# Nanobody substitutions against the antitoxin PezA

The surface this nanobody covers on PezA, an antitoxin from Eubacteriales, is a helix near the N-terminus together with neighbouring loops. The helix mixes leucines and a threonine with long lysine side chains, while the loop beside it is rich in charged residues.

Target sequence: MILGERIKLLRKTLNLSQSEFGKKLGITESAVCSYENNRRIPSEQVIMAICREFNVNRPWLMDDEKNDMFLPEPIGILDELIVQYNLNDTEMEILKNYLALSITEREEFIKTLKKIF

Starting nanobody: QVQLVESGGGLVQAGGSLRLSCAASGFTVSNYAMHWYRQAPGKEREWVAAIYPSGGETHYADSVKGRFTISRDNAKNTVYLQMNSLKPEDTAVYYCNVVQPGLSGRFYSYWGQGTQVTVSS

Every structure and binding change described here comes from computational prediction, with nothing measured at the bench. Residues are numbered sequentially along each chain, without an antibody numbering scheme.

At the start, the binder's H35 hydrogen bonds to target T13, Y52 lies against target L9 and K12, and F107 meets target L14, L16 and F54. The framework takes part too: W47 covers target M1 and L9, and R45 forms a salt bridge and a backbone hydrogen bond with target D68. Each mutant is built on, and compared with, the best design so far, the incumbent.

## Y52N and Y108I

Together, Y52N in CDR2 and Y108I in CDR3 are predicted to be tolerated, with affinity about unchanged. The smaller N52 keeps target K12 but gives up L9, which the binder's H59 now reaches. Position 108 trades target E80 for D79, and F107 loses target F54. The gains and losses may simply cancel. The starting design remains the incumbent.

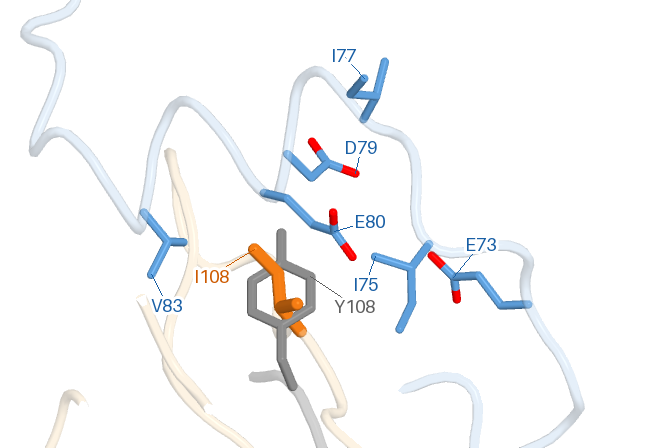
Y108I near target D79 and E80, with the old side chain in gray, the new one in orange and target residues in blue. Throughout, dashed lines are the polar contacts of just the one model drawn; the text goes by what most predictions agree on, which may be fewer bonds.

## N31K, Y52F and L103S

The mutant carrying N31K, Y52F and L103S is predicted to bind more weakly. In CDR1, K31 loses the asparagine's faint contact with target N15, and position 103 has no lasting partner either way. F52 keeps target L9 and K12 and adds T13, but the binder moves, and F107 comes away from target L16 and F54. That loss may outweigh the gains on the helix. None of these substitutions is kept.

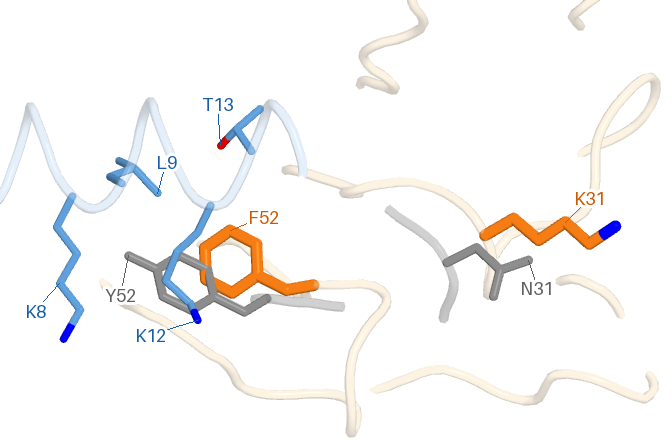
Y52F and N31K, shown with target K8, L9, K12 and T13.

## Y32H, A33D and S109M

Combining Y32H, A33D and S109M is predicted to be severely damaging. No reliable complex emerges, so only the old contacts can guide us, and these are light: Y32 with target N15, A33 with target K12 and T13, and S109 with target F70 and E73. Burying an aspartate against the helix could be costly even with a lysine nearby, though it cannot be singled out.

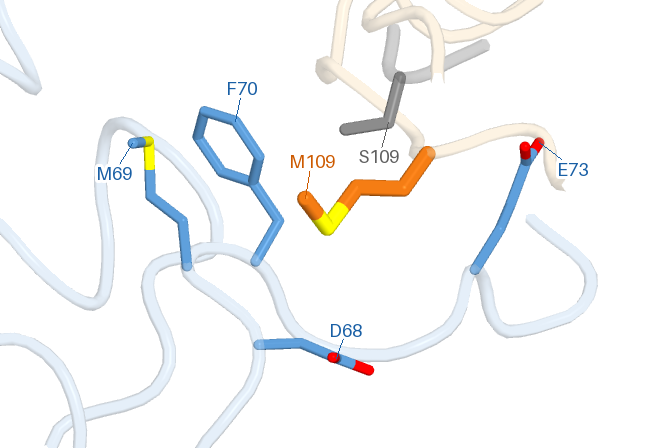
S109M beside target D68, M69, F70 and E73.

## A33V and L103N

With A33V and L103N, predicted affinity is higher. Where alanine only grazes target K12 and T13, valine rests against both, and its additional methyl groups plausibly fill a small gap. Neighbouring Y32 also settles against target N15, although R45 fits less closely to target D68. Position 103 has no persistent contact before or after, making valine the likelier contributor. Both substitutions pass into the new incumbent.

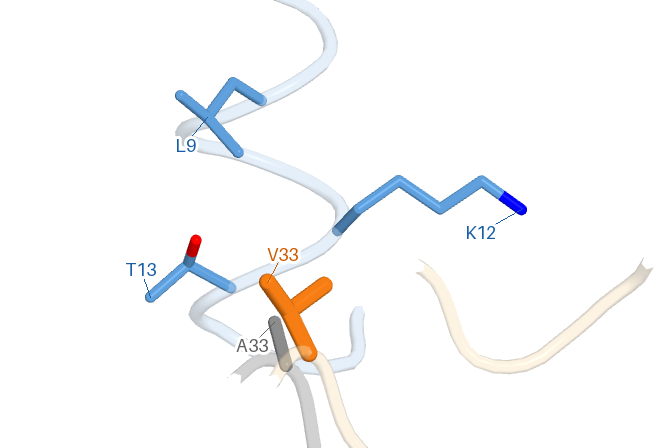
A33V with target L9, K12 and T13.

## Y52A and S109P

Y52A with S109P is predicted to destabilize the complex greatly, and the binder cannot be placed with confidence. In the incumbent, Y52 covers target L9 and K12 and hydrogen bonds to the L9 backbone, which is beyond an alanine. S109 only brushes target F70, but proline restricts the backbone and might distort the base of CDR3. The incumbent stands.

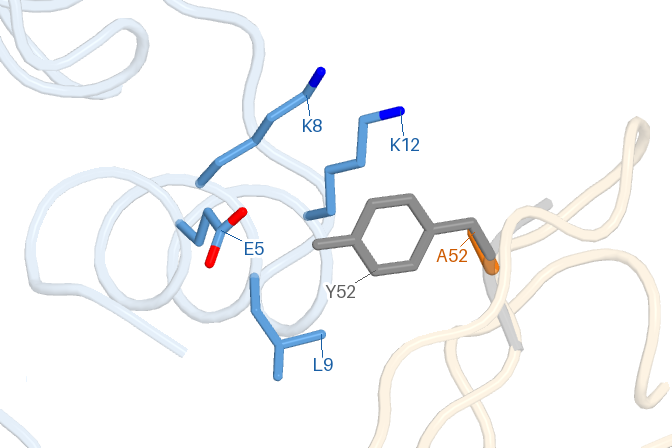
Y52A near target E5, K8, L9 and K12.

## E57S, V99F and F107L

The E57S, V99F and F107L mutant is expected to be a much weaker binder, and it has no dependable model. E57 has only a marginal contact with target K8 to lose. V99, however, sits against target T13 and F70, where a phenyl ring may not fit, and leucine may cover less of the patch that F107 occupies across target L14, L16, K24 and F54.

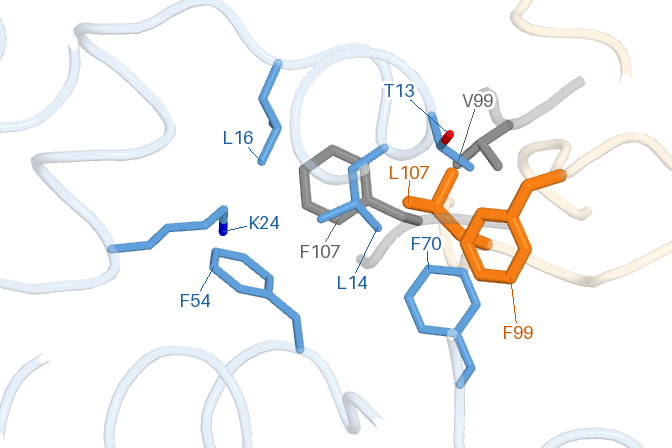
F107L and V99F among target T13, L14, L16, K24, F54 and F70.

## V33I and R106I

Introducing V33I and R106I sharply lowers predicted affinity. The binding mode becomes uncertain. Isoleucine is just one carbon larger than valine, so if position 33 is responsible, the space against target K12 and T13 must be tight. R106 is only loosely associated with target E73, but replacing its charge with a branched hydrophobe could also alter CDR3.

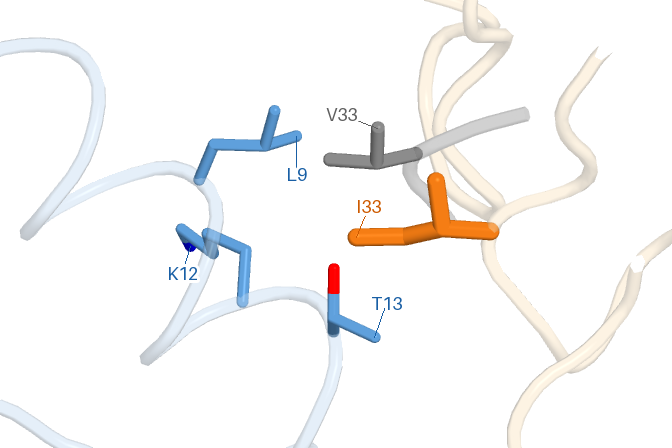
V33I next to target L9, K12 and T13.

## V33L and F107E

The pair V33L and F107E is predicted to be very damaging, again without a trustworthy complex. Leucine reaches further than valine and may crowd target K12 and T13. Glutamate puts a charge where F107 meets the largely nonpolar target L14, L16 and F54, and target K24 may be poor compensation. The A33V/L103N design is still the incumbent.

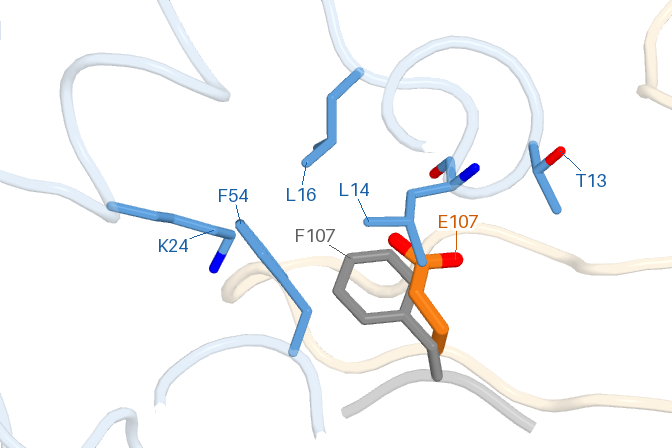
F107E laid onto the earlier design's pose, with target L14, L16, K24 and F54.

## Y52F and F107L

Pairing Y52F with F107L gives a mutant predicted to bind far more weakly. Without the hydroxyl, F52 loses the hydrogen bond to the target L9 backbone, though it lies along K8, L9 and K12. L107 retains only target L14, giving up L16, K24 and F54. A salt bridge gained between E57 and target K8 does not rescue it. Both substitutions seem to remove interactions while offering little in exchange.

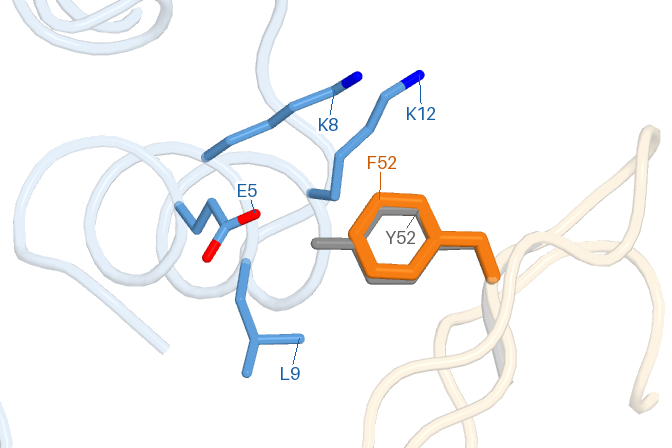
Y52F with target E5, K8, L9 and K12.

## Y52M, Q100I and F107N

Y52M, Q100I and F107N together are predicted to stabilize the complex. The flexible M52 gives up the tyrosine's hydrogen bond and runs along target K8, L9 and K12, suiting the leucine and the lysines' aliphatic stems. N107 also leaves target L16, K24 and F54, but stays against L14 and hydrogen bonds to its backbone and to N15. I100 just reaches target N15, where glutamine had no regular partner.

The binder repositions, adding a V99 backbone hydrogen bond to target N15 and bringing A50 against target L9 and E46 against target N67. I read this as CDR3 exchanging a hydrophobic patch for polar anchoring at the end of the helix, although no substitution is tested alone. All three are carried into the new incumbent.

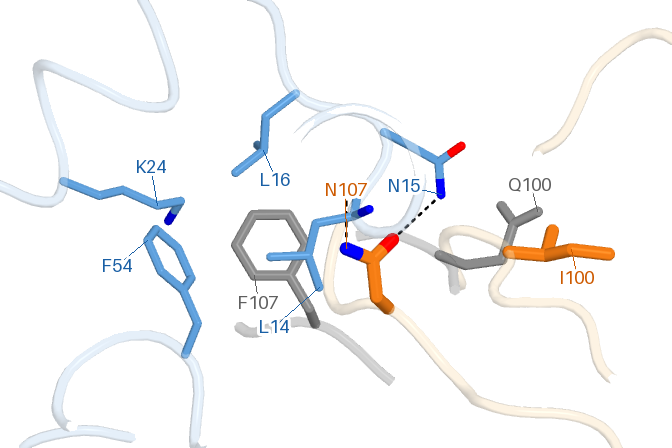
F107N and Q100I near target L14, N15, L16, K24 and F54.

## Y32S, V99F and Y108A

Against this incumbent, Y32S, V99F and Y108A are predicted to be strongly destabilizing. No convincing pose is found. Serine removes the ring that lies against target N15, and a bulky F99 could disturb both the contact with target T13 and the backbone hydrogen bond to N15. Y108 has no consistent target contact by now, so it is a less obvious cause.

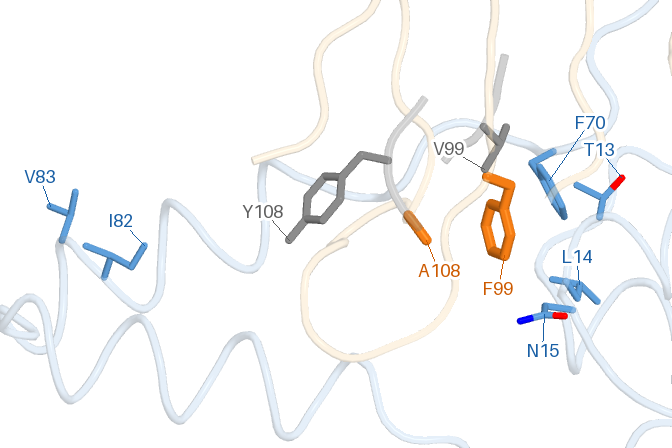
V99F and Y108A, shown with target T13, L14, N15, F70, I82 and V83.

## R106W and N107L

For R106W with N107L, predicted affinity is much lower. The complex is too uncertain to read, but leucine, though close to asparagine in size, has no amide for hydrogen bonding to the target L14 backbone or N15. R106 has no stable partner on the target, so the old contacts say little about the tryptophan.

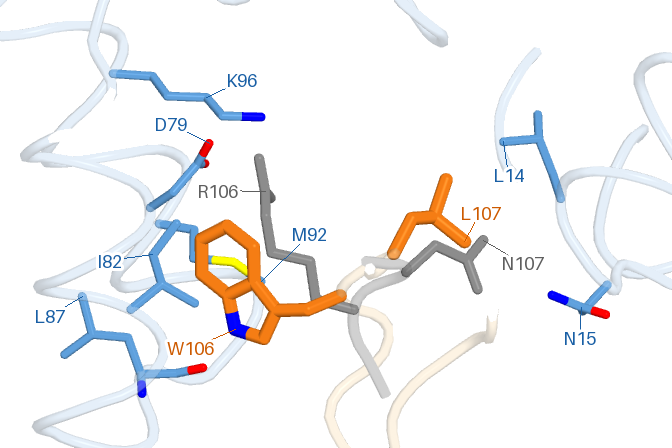
R106W and N107L overlaid on the earlier design's pose, with target L14, N15, D79, I82 and M92.

## Y32N, A50L and P101Y

The combination of Y32N, A50L and P101Y is expected to make a far weaker binder, and its placement is unresolved. Y32 and P101 both lie against target N15, so that site loses an aromatic ring and a loop-stiffening proline at once. A50 already reaches target L9 with a single methyl group, which suggests little room for leucine.

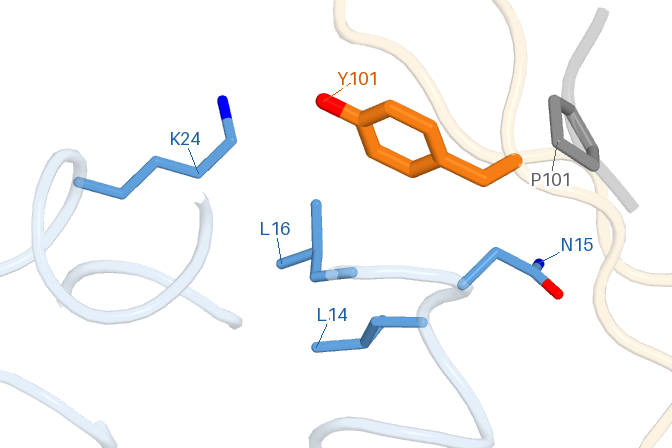
P101Y superimposed on the earlier design's pose, beside target L14, N15, L16 and K24.

## V33N, H35V and V99L

Making V33N, H35V and V99L together is predicted to be highly damaging, and no credible arrangement results. All three original residues contact target T13. Asparagine brings a polar group to a nonpolar contact, valine cannot reproduce the H35 hydrogen bond, and leucine changes the shape at 99. Any of these could unseat the threonine. The incumbent is retained.

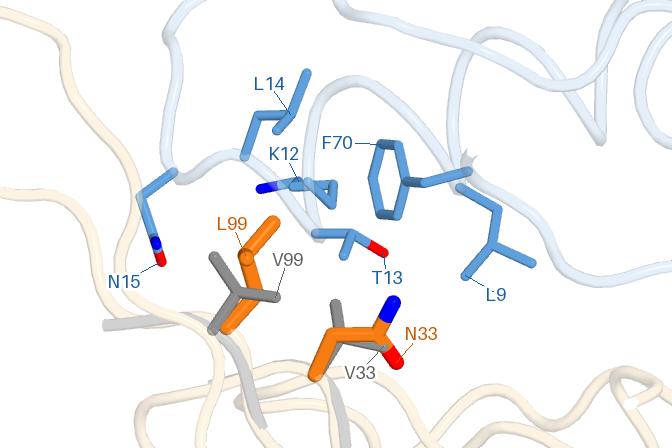
V33N and V99L placed on the earlier design's pose, around target K12, T13, N15 and F70.

## Y32N and S104L

The Y32N and S104L mutant is predicted to bind much more weakly. N32 keeps only a glancing contact with target N15. L104 finds target M92 and K96, where serine had no fixed partner, and N103 also reaches target M92. These additions do not help overall, perhaps because the tyrosine matters more, or because they draw CDR3 into a less favourable position.

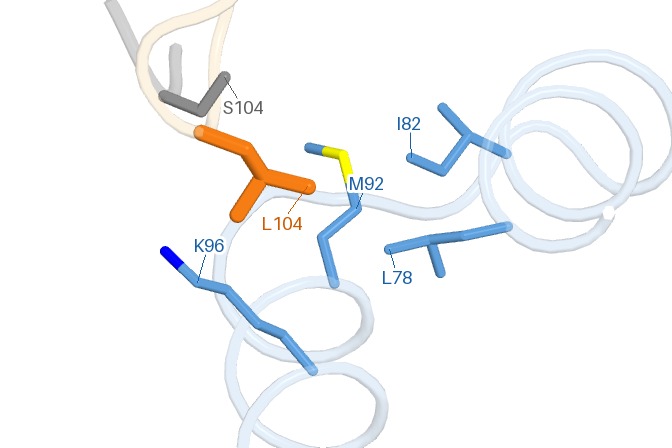
S104L with target L78, I82, M92 and K96, with the old binder laid onto the new pose.

## M52F, P101Y and R106E

M52F, P101Y and R106E are jointly predicted to destabilize the complex severely. There is no reliable structure to inspect. A rigid ring may follow target K8, L9 and K12 less well than methionine, and tyrosine again replaces the proline beside target N15. The charge reversal at 106 removes no established contact, leaving its role unclear.

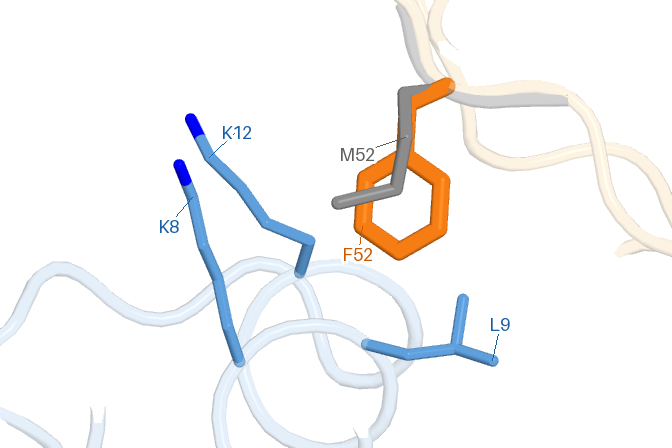
M52F mapped onto the earlier design's pose, against target K8, L9 and K12.

## Y32H, R106Q and N107T

With Y32H, R106Q and N107T, predicted affinity falls steeply. H32 no longer holds target N15, and Q106 merely skims target A100. T107 hardly reaches target L14 and makes neither of the asparagine's hydrogen bonds, so polarity alone seems insufficient. The binder moves, also losing the V99 backbone bond to target N15 and the E46 contact with target N67. These substitutions are not kept.

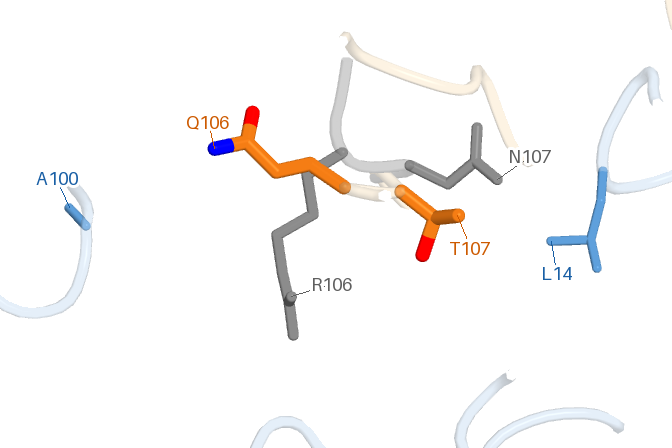
N107T and R106Q with target L14 and A100, with the old binder laid onto the new pose.

## What the predictions favor on PezA

The best design carries A33V, Y52M, Q100I, L103N and F107N. It is predicted to bind more tightly than the start, with moderate confidence in the modelled interface.

Final nanobody: QVQLVESGGGLVQAGGSLRLSCAASGFTVSNYVMHWYRQAPGKEREWVAAIMPSGGETHYADSVKGRFTISRDNAKNTVYLQMNSLKPEDTAVYYCNVVIPGNSGRNYSYWGQGTQVTVSS

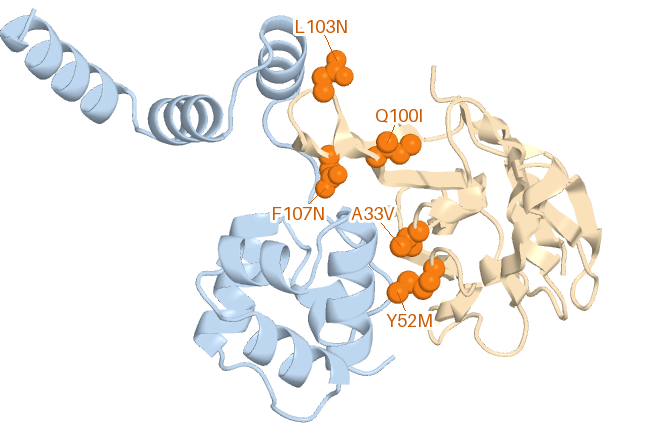
The whole final complex, with the target in pale blue, the binder in pale orange and side chains that differ from the start as orange spheres.

The predictions favor a close fit around target T13: compact valines at binder positions 33 and 99, with H35 supplying a hydrogen bond. Along target K8, L9 and K12 they favor a flexible hydrophobe such as M52, beside a small A50. At target L14 and N15 they favor the amide of N107, supported by Y32, P101 and the V99 backbone. The framework completes the interface, with W47 against target M1, L9 and W60, and R45 paired with target D68.

Since substitutions always come in groups, the cautions are inferences. Avoid side chains larger than valine or more polar at 33, extra bulk at 99, and loss of Y32 or P101. Phenylalanine at 52, leucine, glutamate or threonine at 107, and every replacement tried for R106 appear only in mutants predicted to be weaker, although the contacts do not explain the pattern at 106. Extra contacts at the tip of CDR3 look like a poor trade for the fit around target T13, L14 and N15.